Substitutions in a nanobody directed at a RelE/ParE family toxin

A tryptophan on a strand near the N-terminus is the most distinctive residue of this site, which otherwise lies mainly on helices. The target is a type II toxin-antitoxin system RelE/ParE family toxin from Planctomycetota, possibly one domain of it. All structures and binding outcomes described here were predicted by computation, and none was measured.

Target sequence: MAQLRWSLQAAQDLEDICEFLARNSPQFACVFAQRAMTIIESIPDQPRLGSIVPEYNRPELRERLLYNYRIIYRLHGETVQIVTITHGARLLASDLLSEDG

Starting nanobody: QVQLVESGGGLVQAGGSLRLSCAASGRTDSIKSMGWFRQAPGKEREIVGAILLEFNITYYADSVRGRVTISRDYAQNTVYLQMNSLKPEDTAVYYCAALLRGGNNRIGNAADYDYWGQGTQVTVSS

In silico complex, binder last:
Amino acid sequence: MAQLRWSLQAAQDLEDICEFLARNSPQFACVFAQRAMTIIESIPDQPRLGSIVPEYNRPELRERLLYNYRIIYRLHGETVQIVTITHGARLLASDLLSEDG
Amino acid sequence: QVQLVESGGGLVQAGGSLRLSCAASGRTDSIKSMGWFRQAPGKEREIVGAILLEFNITYYADSVRGRVTISRDYAQNTVYLQMNSLKPEDTAVYYCAALLRGGNNRIGNAADYDYWGQGTQVTVSS
């Protein structure tokens, strides 16, 4: 079973998304947060269940989908790092694969 | 309108453990995250870790990853920093800080934190 680690970016993304959703529907923001955490906490049990991120096609960079959001994570040894949570319509930055973070 | 009080600092031998506490009072319902920061003599204040209170999501700086744990009392107004396998390099004044409401506030940026405690000294002897 791999260990789960949050990048600073991913922690910030979750907070920002939940605040954005809560402006329109506090109830949906709560549902989103619960489902996001359920998915993320399940990743260490089955790290390869998520699809390879097609923009990079690297086997260590995976994603799980939740509504219109992508939960992007990286596999590194015995660690699963949550890298970012981003809206599906957004292009991923080229430096997302950096290991510095 | 938020007051933060740290406790639990002290002198410990290398390899030892300490548990710091941060008690929050006042308008604590507006706090989104609590951060632990430290400042060693002659160095800038740096993040140790943070907790997003709504989700219990924790972040840890690479320099302490695997050696510290941030937790929260179910009764809510206290956040803890458990430090294990302490090294002389961990010697610093440790501060707890609170980040309010949204906007573009960055969890890792000390300048964005709204309230700060007085700090508690941690000294790790070799």
């Amino acid at each position: 079973m791999a260990q789960l680690r949050w990048s600073l970016q991913a922690a910030q993304d979750l907070e920002d998304i939940c605040e954005f959703l809560a402006r329109n529907s506090p109830q949906f923001a709560c549902v989103f947060a619960q489902r996001a955490m359920t998915i993320i906490e399940s990743i260490p049990d089955q790290p390869r269940l998520g699809s390879i991120v097609p923009e990079y096609n690297r086997p260590e960079l995976r994603e799980r989908l939740l509504y219109n959001y992508r939960i992007i994570y990286r596999l590194h040894g015995e660690t699963v790092q949550i890298v970012t949570i981003t809206h599906g319509a957004r292009l991923l930055a080229s430096d997302l694969l950096s290991e510095d973070g | 309108q938020v007051q933060l009080v740290e406790s639990g600092g002290g002198l410990v031998q290398a390899g030892g453990s300490l548990r710091l506490s941060c008690a929050a009072s006042g308008r604590t319902d507006s706090i989104k995250s609590m951060g632990w920061f430290r400042q060693a003599p002659g160095k800038e204040r740096e993040i140790v870790g943070a907790i997003l209170l709504e989700f219990n999501i924790t972040y840890y700086a690479d320099s302490v990853r695997g050696r510290v744990t941030i937790s929260r009392d179910y009764a809510q107004n206290t956040v803890y920093l458990q430090m294990n396998s302490l090294k002389p390099e961990d010697t610093a004044v440790y501060y707890c800080a609170a980040l309010l409401r949204g906007g573009n506030n960055r969890i890792g940026n000390a300048a964005d934190y709204d309230y700060w405690g007085q700090g508690t000294q941690v000294t790790v002897s070799s």

Residues are numbered sequentially along each chain, not by an antibody scheme. In the starting model, the binder's CDR2 laid Leu52, Phe55, Ile57 and Tyr59 against a nonpolar surface formed by target Trp6, Leu8, Ala11, Leu14, Cys18, Ala33 and Met37. Binder Asn105 and Ile107, in CDR3, made backbone hydrogen bonds with target Gln12, and binder Lys32, in CDR1, paired with target Glu19. Each mutant carried one substitution in the nanobody and was compared with the current lead, initially the starting design.

(1) F55N ranked far lower. Phe55 had rested against target Leu14, Cys18 and Ala33, and with asparagine no reliable complex was predicted. A small polar amide was probably a poor cover for this hydrophobic patch.

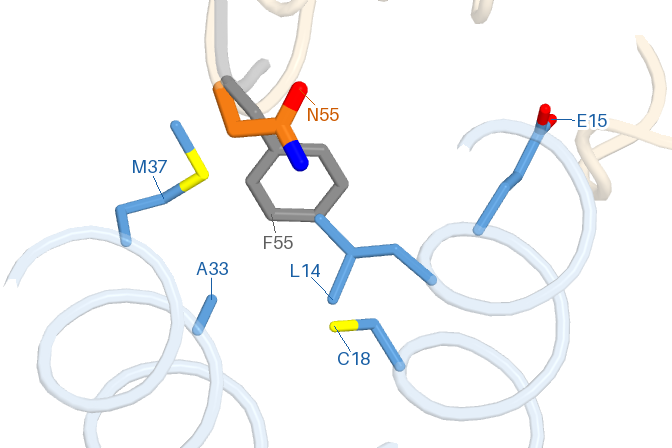
F55N laid onto the earlier pose near target Leu14, Cys18 and Ala33, with the old side chain gray, the new one orange and target residues blue. These views use one predicted model apiece and draw its polar contacts as dashes; a bond that most other predictions lack is treated as absent in the text.

(2) G103R was predicted to be harmless but brought no gain, and was not kept. This CDR3 glycine had only grazed target Glu19, and the arginine found no lasting partner despite its complementary charge.

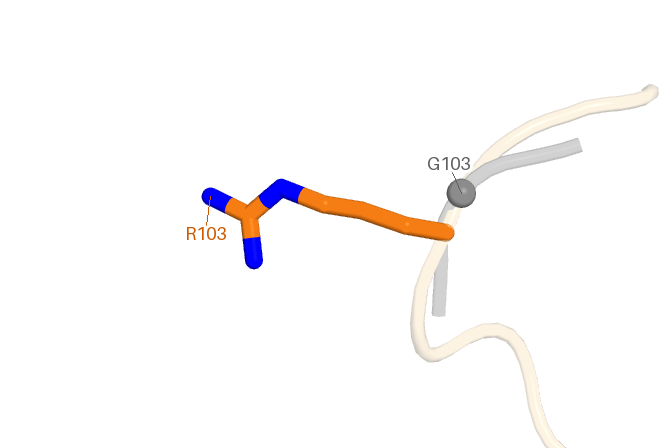
G103R, with no target residue near enough to be drawn.

(3) Y59R was predicted to be very harmful. Tyr59 had lain against target Leu8, and the mutant could not be placed with confidence. A flexible, charged side chain presumably could not replace the flat ring as a partner for leucine.

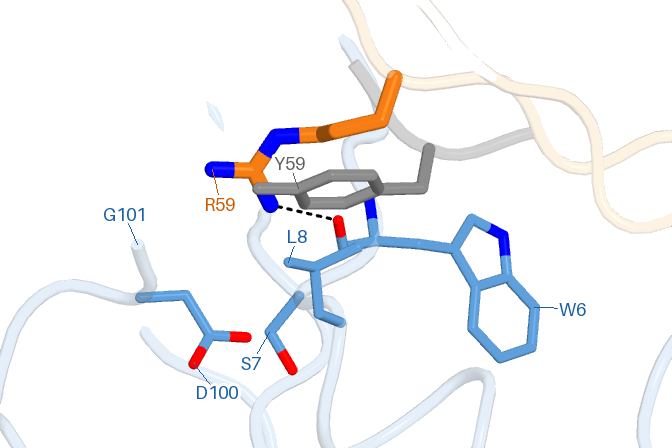
Y59R beside target Trp6, Ser7 and Leu8.

(4) G102R ranked higher and became the current lead. The glycine had made marginal contact with target Glu19, and the arginine made no persistent contact, so the contacts did not explain the gain. Attraction to the acidic helix was possible, although arginine at position 103 had not helped.

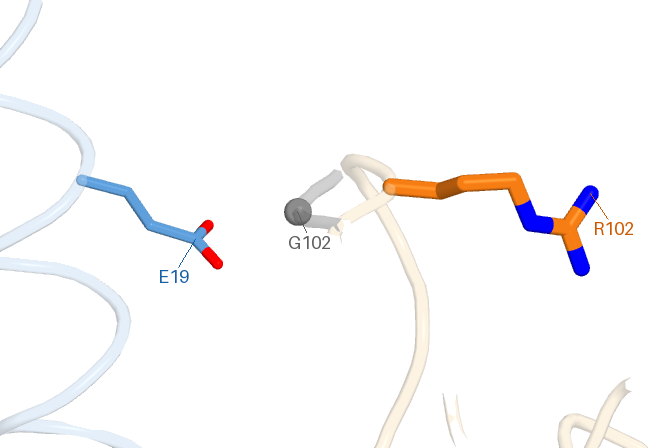
G102R near target Glu19.

(5) F55W ranked level with the current lead, which retained Phe55. Tryptophan covered the same target residues, Leu14, Glu15, Cys18 and Ala33. Binder Tyr59 also reached target Ser7, and binder Glu54 no longer sat near the like charge of target Glu15. The patch appeared to accept a larger aromatic without rewarding it.

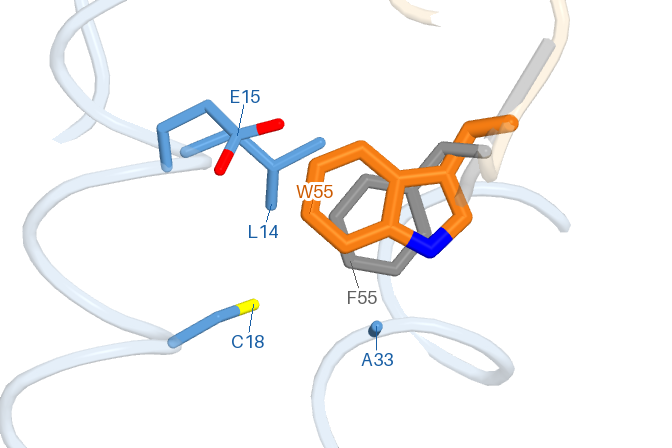
F55W against target Leu14, Glu15, Cys18 and Ala33.

(6) With I57L the design ranked lower. Ile57 had touched both Trp6 and Met37 of the target, whereas leucine reached only Trp6, and binder Leu52 lost its contact with target Glu15. Since the two side chains are isomers, shape probably mattered as well as hydrophobicity.

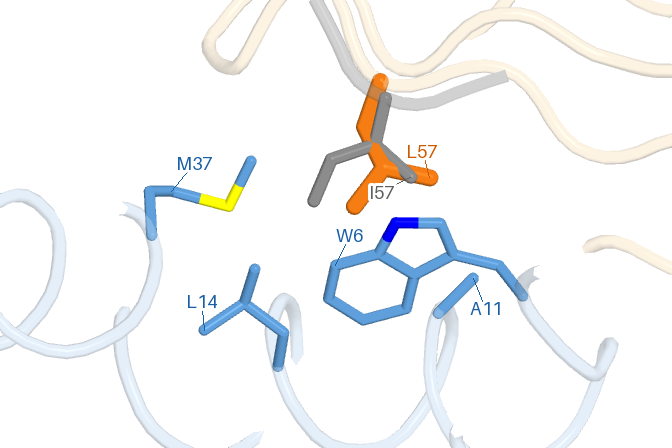
I57L among target Trp6, Ala11, Leu14 and Met37.

(7) G108D was predicted to be harmful. Aspartate pressed against target Leu8, which the glycine had merely brushed. Meanwhile binder Asn105 lost its backbone hydrogen bond to target Gln12, and binder Ile107 left target Ala11. A carboxylate beside a leucine may have unsettled CDR3.

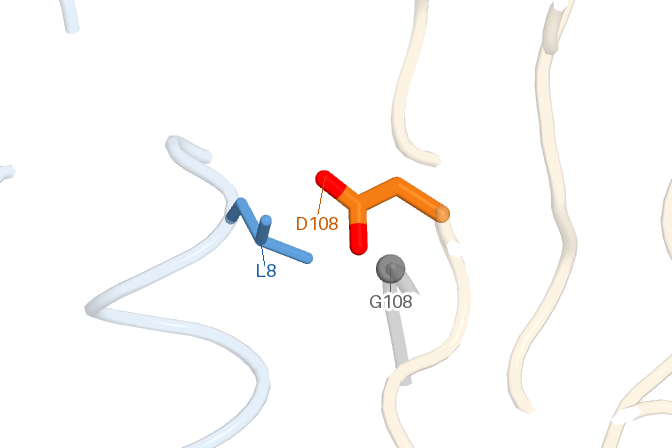
G108D next to target Leu8.

(8) N104M also ranked lower. Neither asparagine nor methionine at this CDR3 position held a stable contact with the target. The only other change was that binder Glu54 lay clear of target Glu15, which left the decline unexplained.

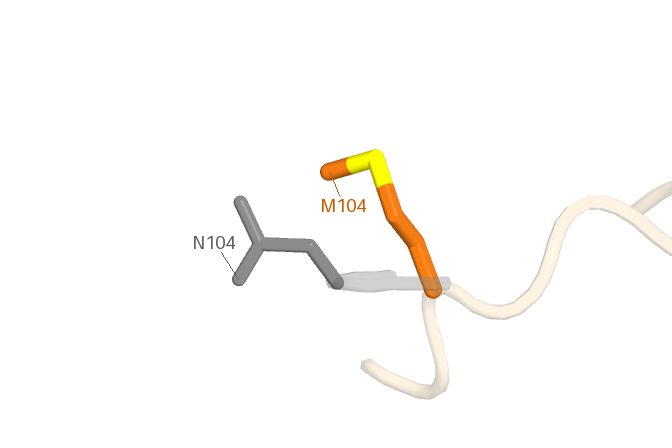
N104M, with no target residue within drawing distance.

(9) The I57M mutant ranked far lower. In place of the isoleucine's contacts with target Trp6 and Met37, there was no dependable binding pose. Methionine is nonpolar but unbranched and flexible, which again suggested a need for the compact, β-branched shape of isoleucine.

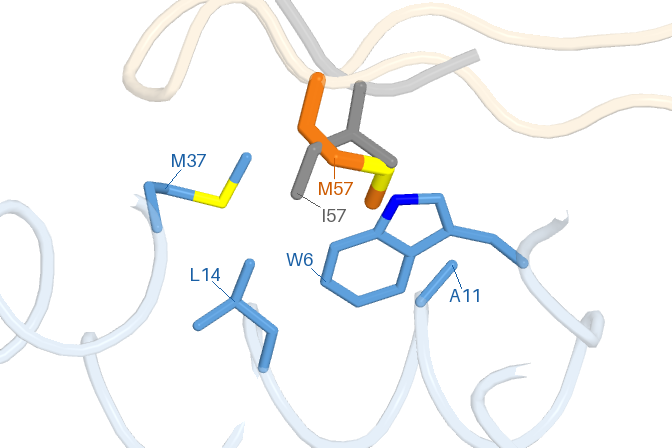
I57M near target Trp6, Ala11, Leu14 and Met37.

(10) I57D was likewise predicted to be very harmful, and its binding mode was uncertain. Placing aspartate against target Trp6 and Met37 would remove nonpolar packing and strip water from a charge, a likely reason for the result.

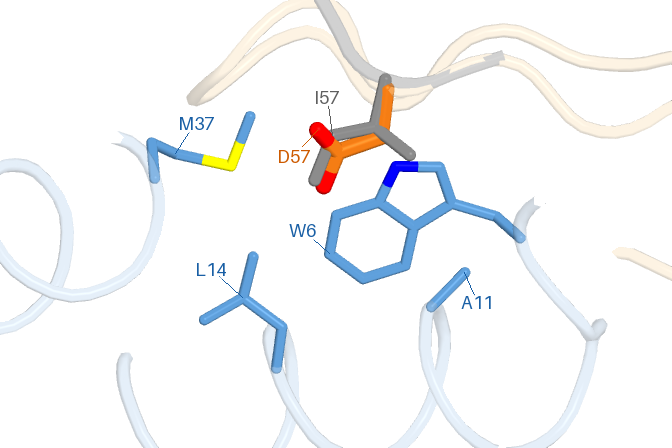
I57D laid onto the earlier pose, with target Trp6, Ala11, Leu14 and Met37.

(11) L52N ranked lower than the current lead. Leu52 had packed against target Ala11 and Glu15, whereas asparagine hydrogen-bonded to Glu15 in a shifted pose. Binder Lys32 gained a salt bridge to target Glu15, but binder Phe55 moved off target Leu14 toward Ala29 and Cys30, and binder Ile57 left target Trp6. The new polar bonds apparently did not repay the displaced packing.

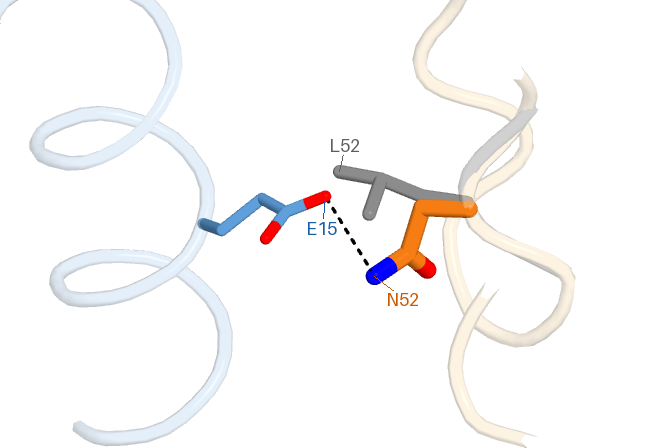
L52N and target Glu15, with the old binder laid onto the new pose.

(12) For R101L, the predicted effect was harmful. Arg101, in CDR3, had formed a salt bridge with target Glu15, and leucine made no regular contact. Binder Ile107 also lost its packing on target Gln12, although binder Tyr59 gained target Ser7. The missing charge pair was the simplest explanation.

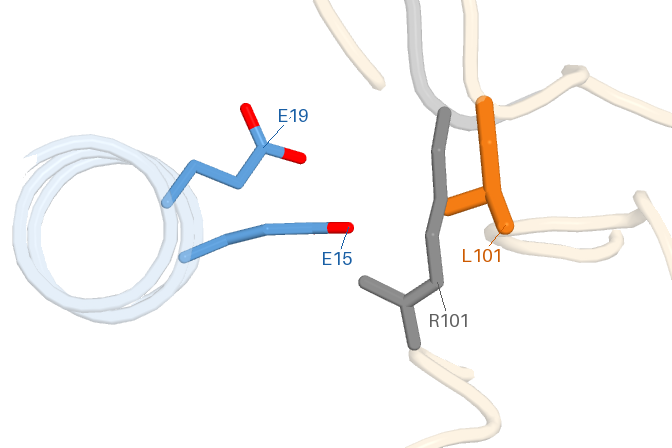
R101L near target Glu15 and Glu19.

(13) L52F ranked lower. The ring kept the leucine's contacts with target Ala11 and Glu15 and added Leu8. However, binder Ile57 lost target Met37, and binder Asn105 lost its backbone bond to target Gln12. The extra bulk seemed to come at its neighbours' expense.

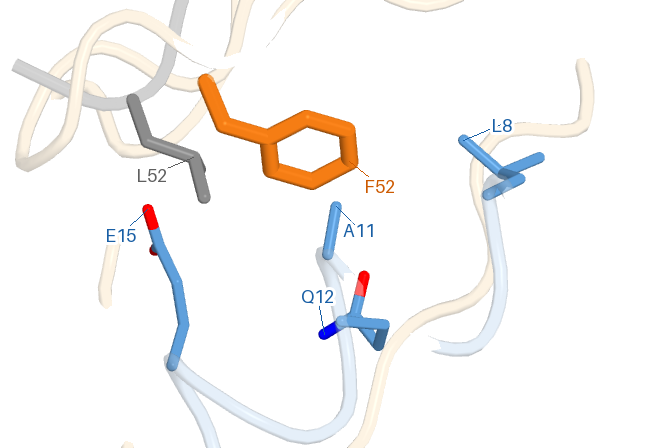
L52F among target Leu8, Ala11, Gln12 and Glu15.

(14) R101N was predicted to be harmful. The salt bridge to target Glu15 gave way to a glancing contact with Glu19, while binder Asn105 and Ile107 lost their holds on target Gln12 and Ala11, respectively. Like the leucine mutant, this suggested that the long, charged arginine helped to position CDR3.

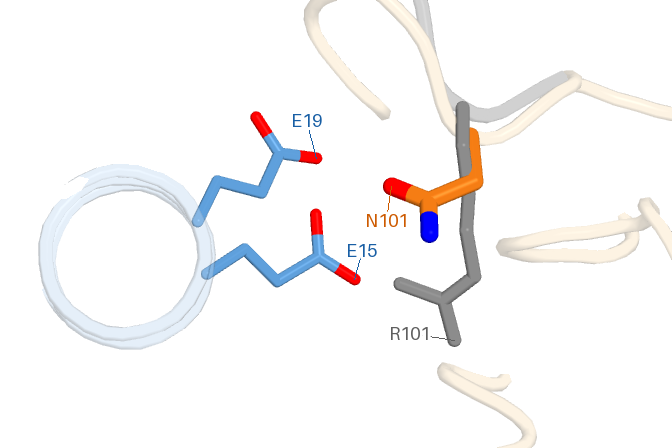
R101N near target Glu15 and Glu19.

(15) N104F ranked higher and was carried forward alongside G102R. Whereas asparagine had no stable partner, phenylalanine packed against target Leu8 and Ala11 and made backbone hydrogen bonds with Gln12 and Glu15. The pose shifted, bringing binder Arg102 against target Glu15 and Glu19 and into a salt bridge with Asp16. Binder Lys32 lost its pairing with target Glu19, and binder Leu52 left target Ala11. Given the methionine result, the rigid ring probably mattered more than hydrophobicity alone.

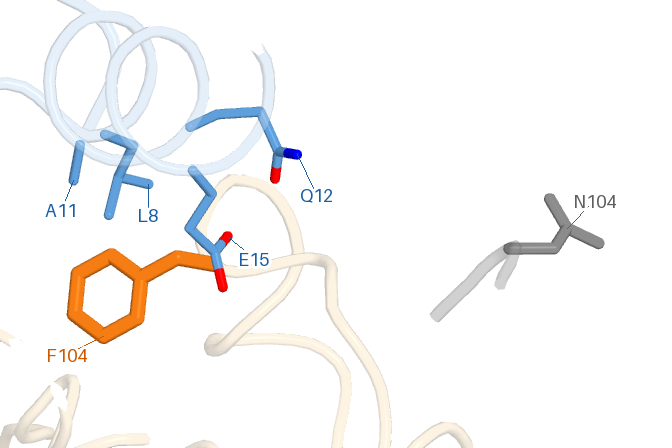
N104F with target Leu8, Ala11, Gln12 and Glu15, the old binder laid onto the new pose.

(16) E54R was predicted to be helpful and joined the current lead. Glu54, in CDR2, had no steady contact by this stage, and arginine only skimmed target Cys18 and Ala33. Reversing the charge near an acidic helix may have helped, but no salt bridge formed to support this reading.

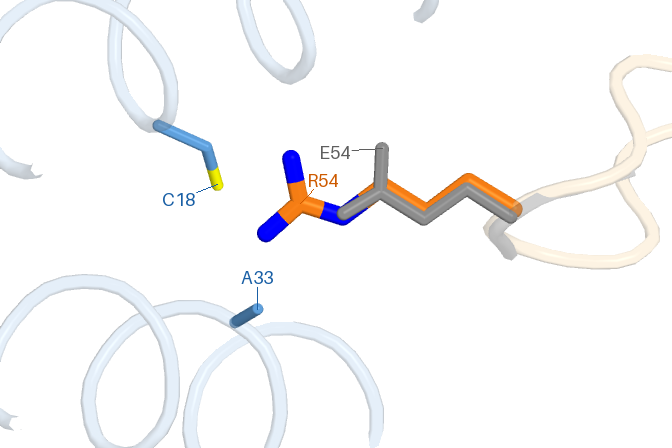
E54R near target Cys18 and Ala33.

(17) F55Y ranked far lower and was not kept. In the current lead, Phe55 lay against target Leu14, Glu15, Cys18 and Met37, while the mutant gave no trustworthy pose. Tryptophan had been tolerated in an earlier lead, so the likelier problem was not size but a hydroxyl at the ring's tip, directed into nonpolar surroundings.

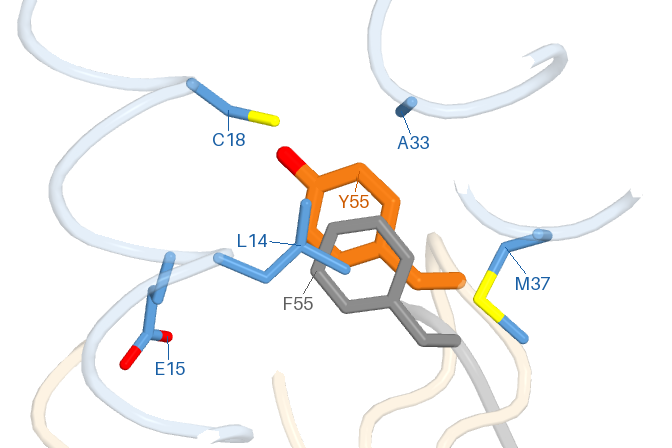
F55Y among target Leu14, Glu15, Cys18, Ala33 and Met37.

The best design overall was E54R + G102R + N104F, which ranked far higher than the start and had a confidently predicted interface.

Final nanobody: QVQLVESGGGLVQAGGSLRLSCAASGRTDSIKSMGWFRQAPGKEREIVGAILLRFNITYYADSVRGRVTISRDYAQNTVYLQMNSLKPEDTAVYYCAALLRRGFNRIGNAADYDYWGQGTQVTVSS

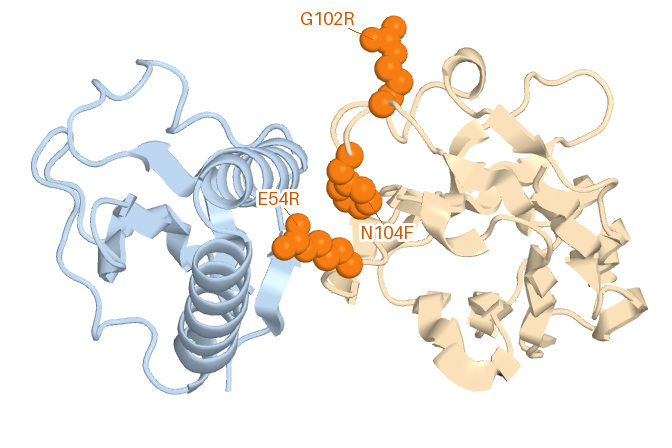
The final complex, with the target pale blue, the binder pale orange and the side chains that differ from the start as orange spheres.

Against this target, the predictions favored closely fitted nonpolar side chains in CDR2. These were phenylalanine at 55 over target Leu14, Cys18 and Met37 (tryptophan was tolerated), isoleucine at 57 against Trp6, tyrosine at 59 on Leu8, and leucine at 52 beside Glu15. In CDR3 they favored phenylalanine at 104 on target Leu8 and Ala11, accompanied by binder Asn105 and Ile107, with backbone hydrogen bonds from positions 104 and 105 to the target helix. Arginine was preferred at 54, 101 and 102, plausibly because that helix is acidic, although none of the three was a firm contact in the final model. There, binder Asp62 paired with target Arg5, an interaction that no mutant tested.

The predictions argued against asparagine at 52 or 55, tyrosine at 55, and new charges at 57, 59 or 108. They also disfavored nonpolar residues of a different shape, namely phenylalanine at 52, leucine or methionine at 57, and methionine at 104.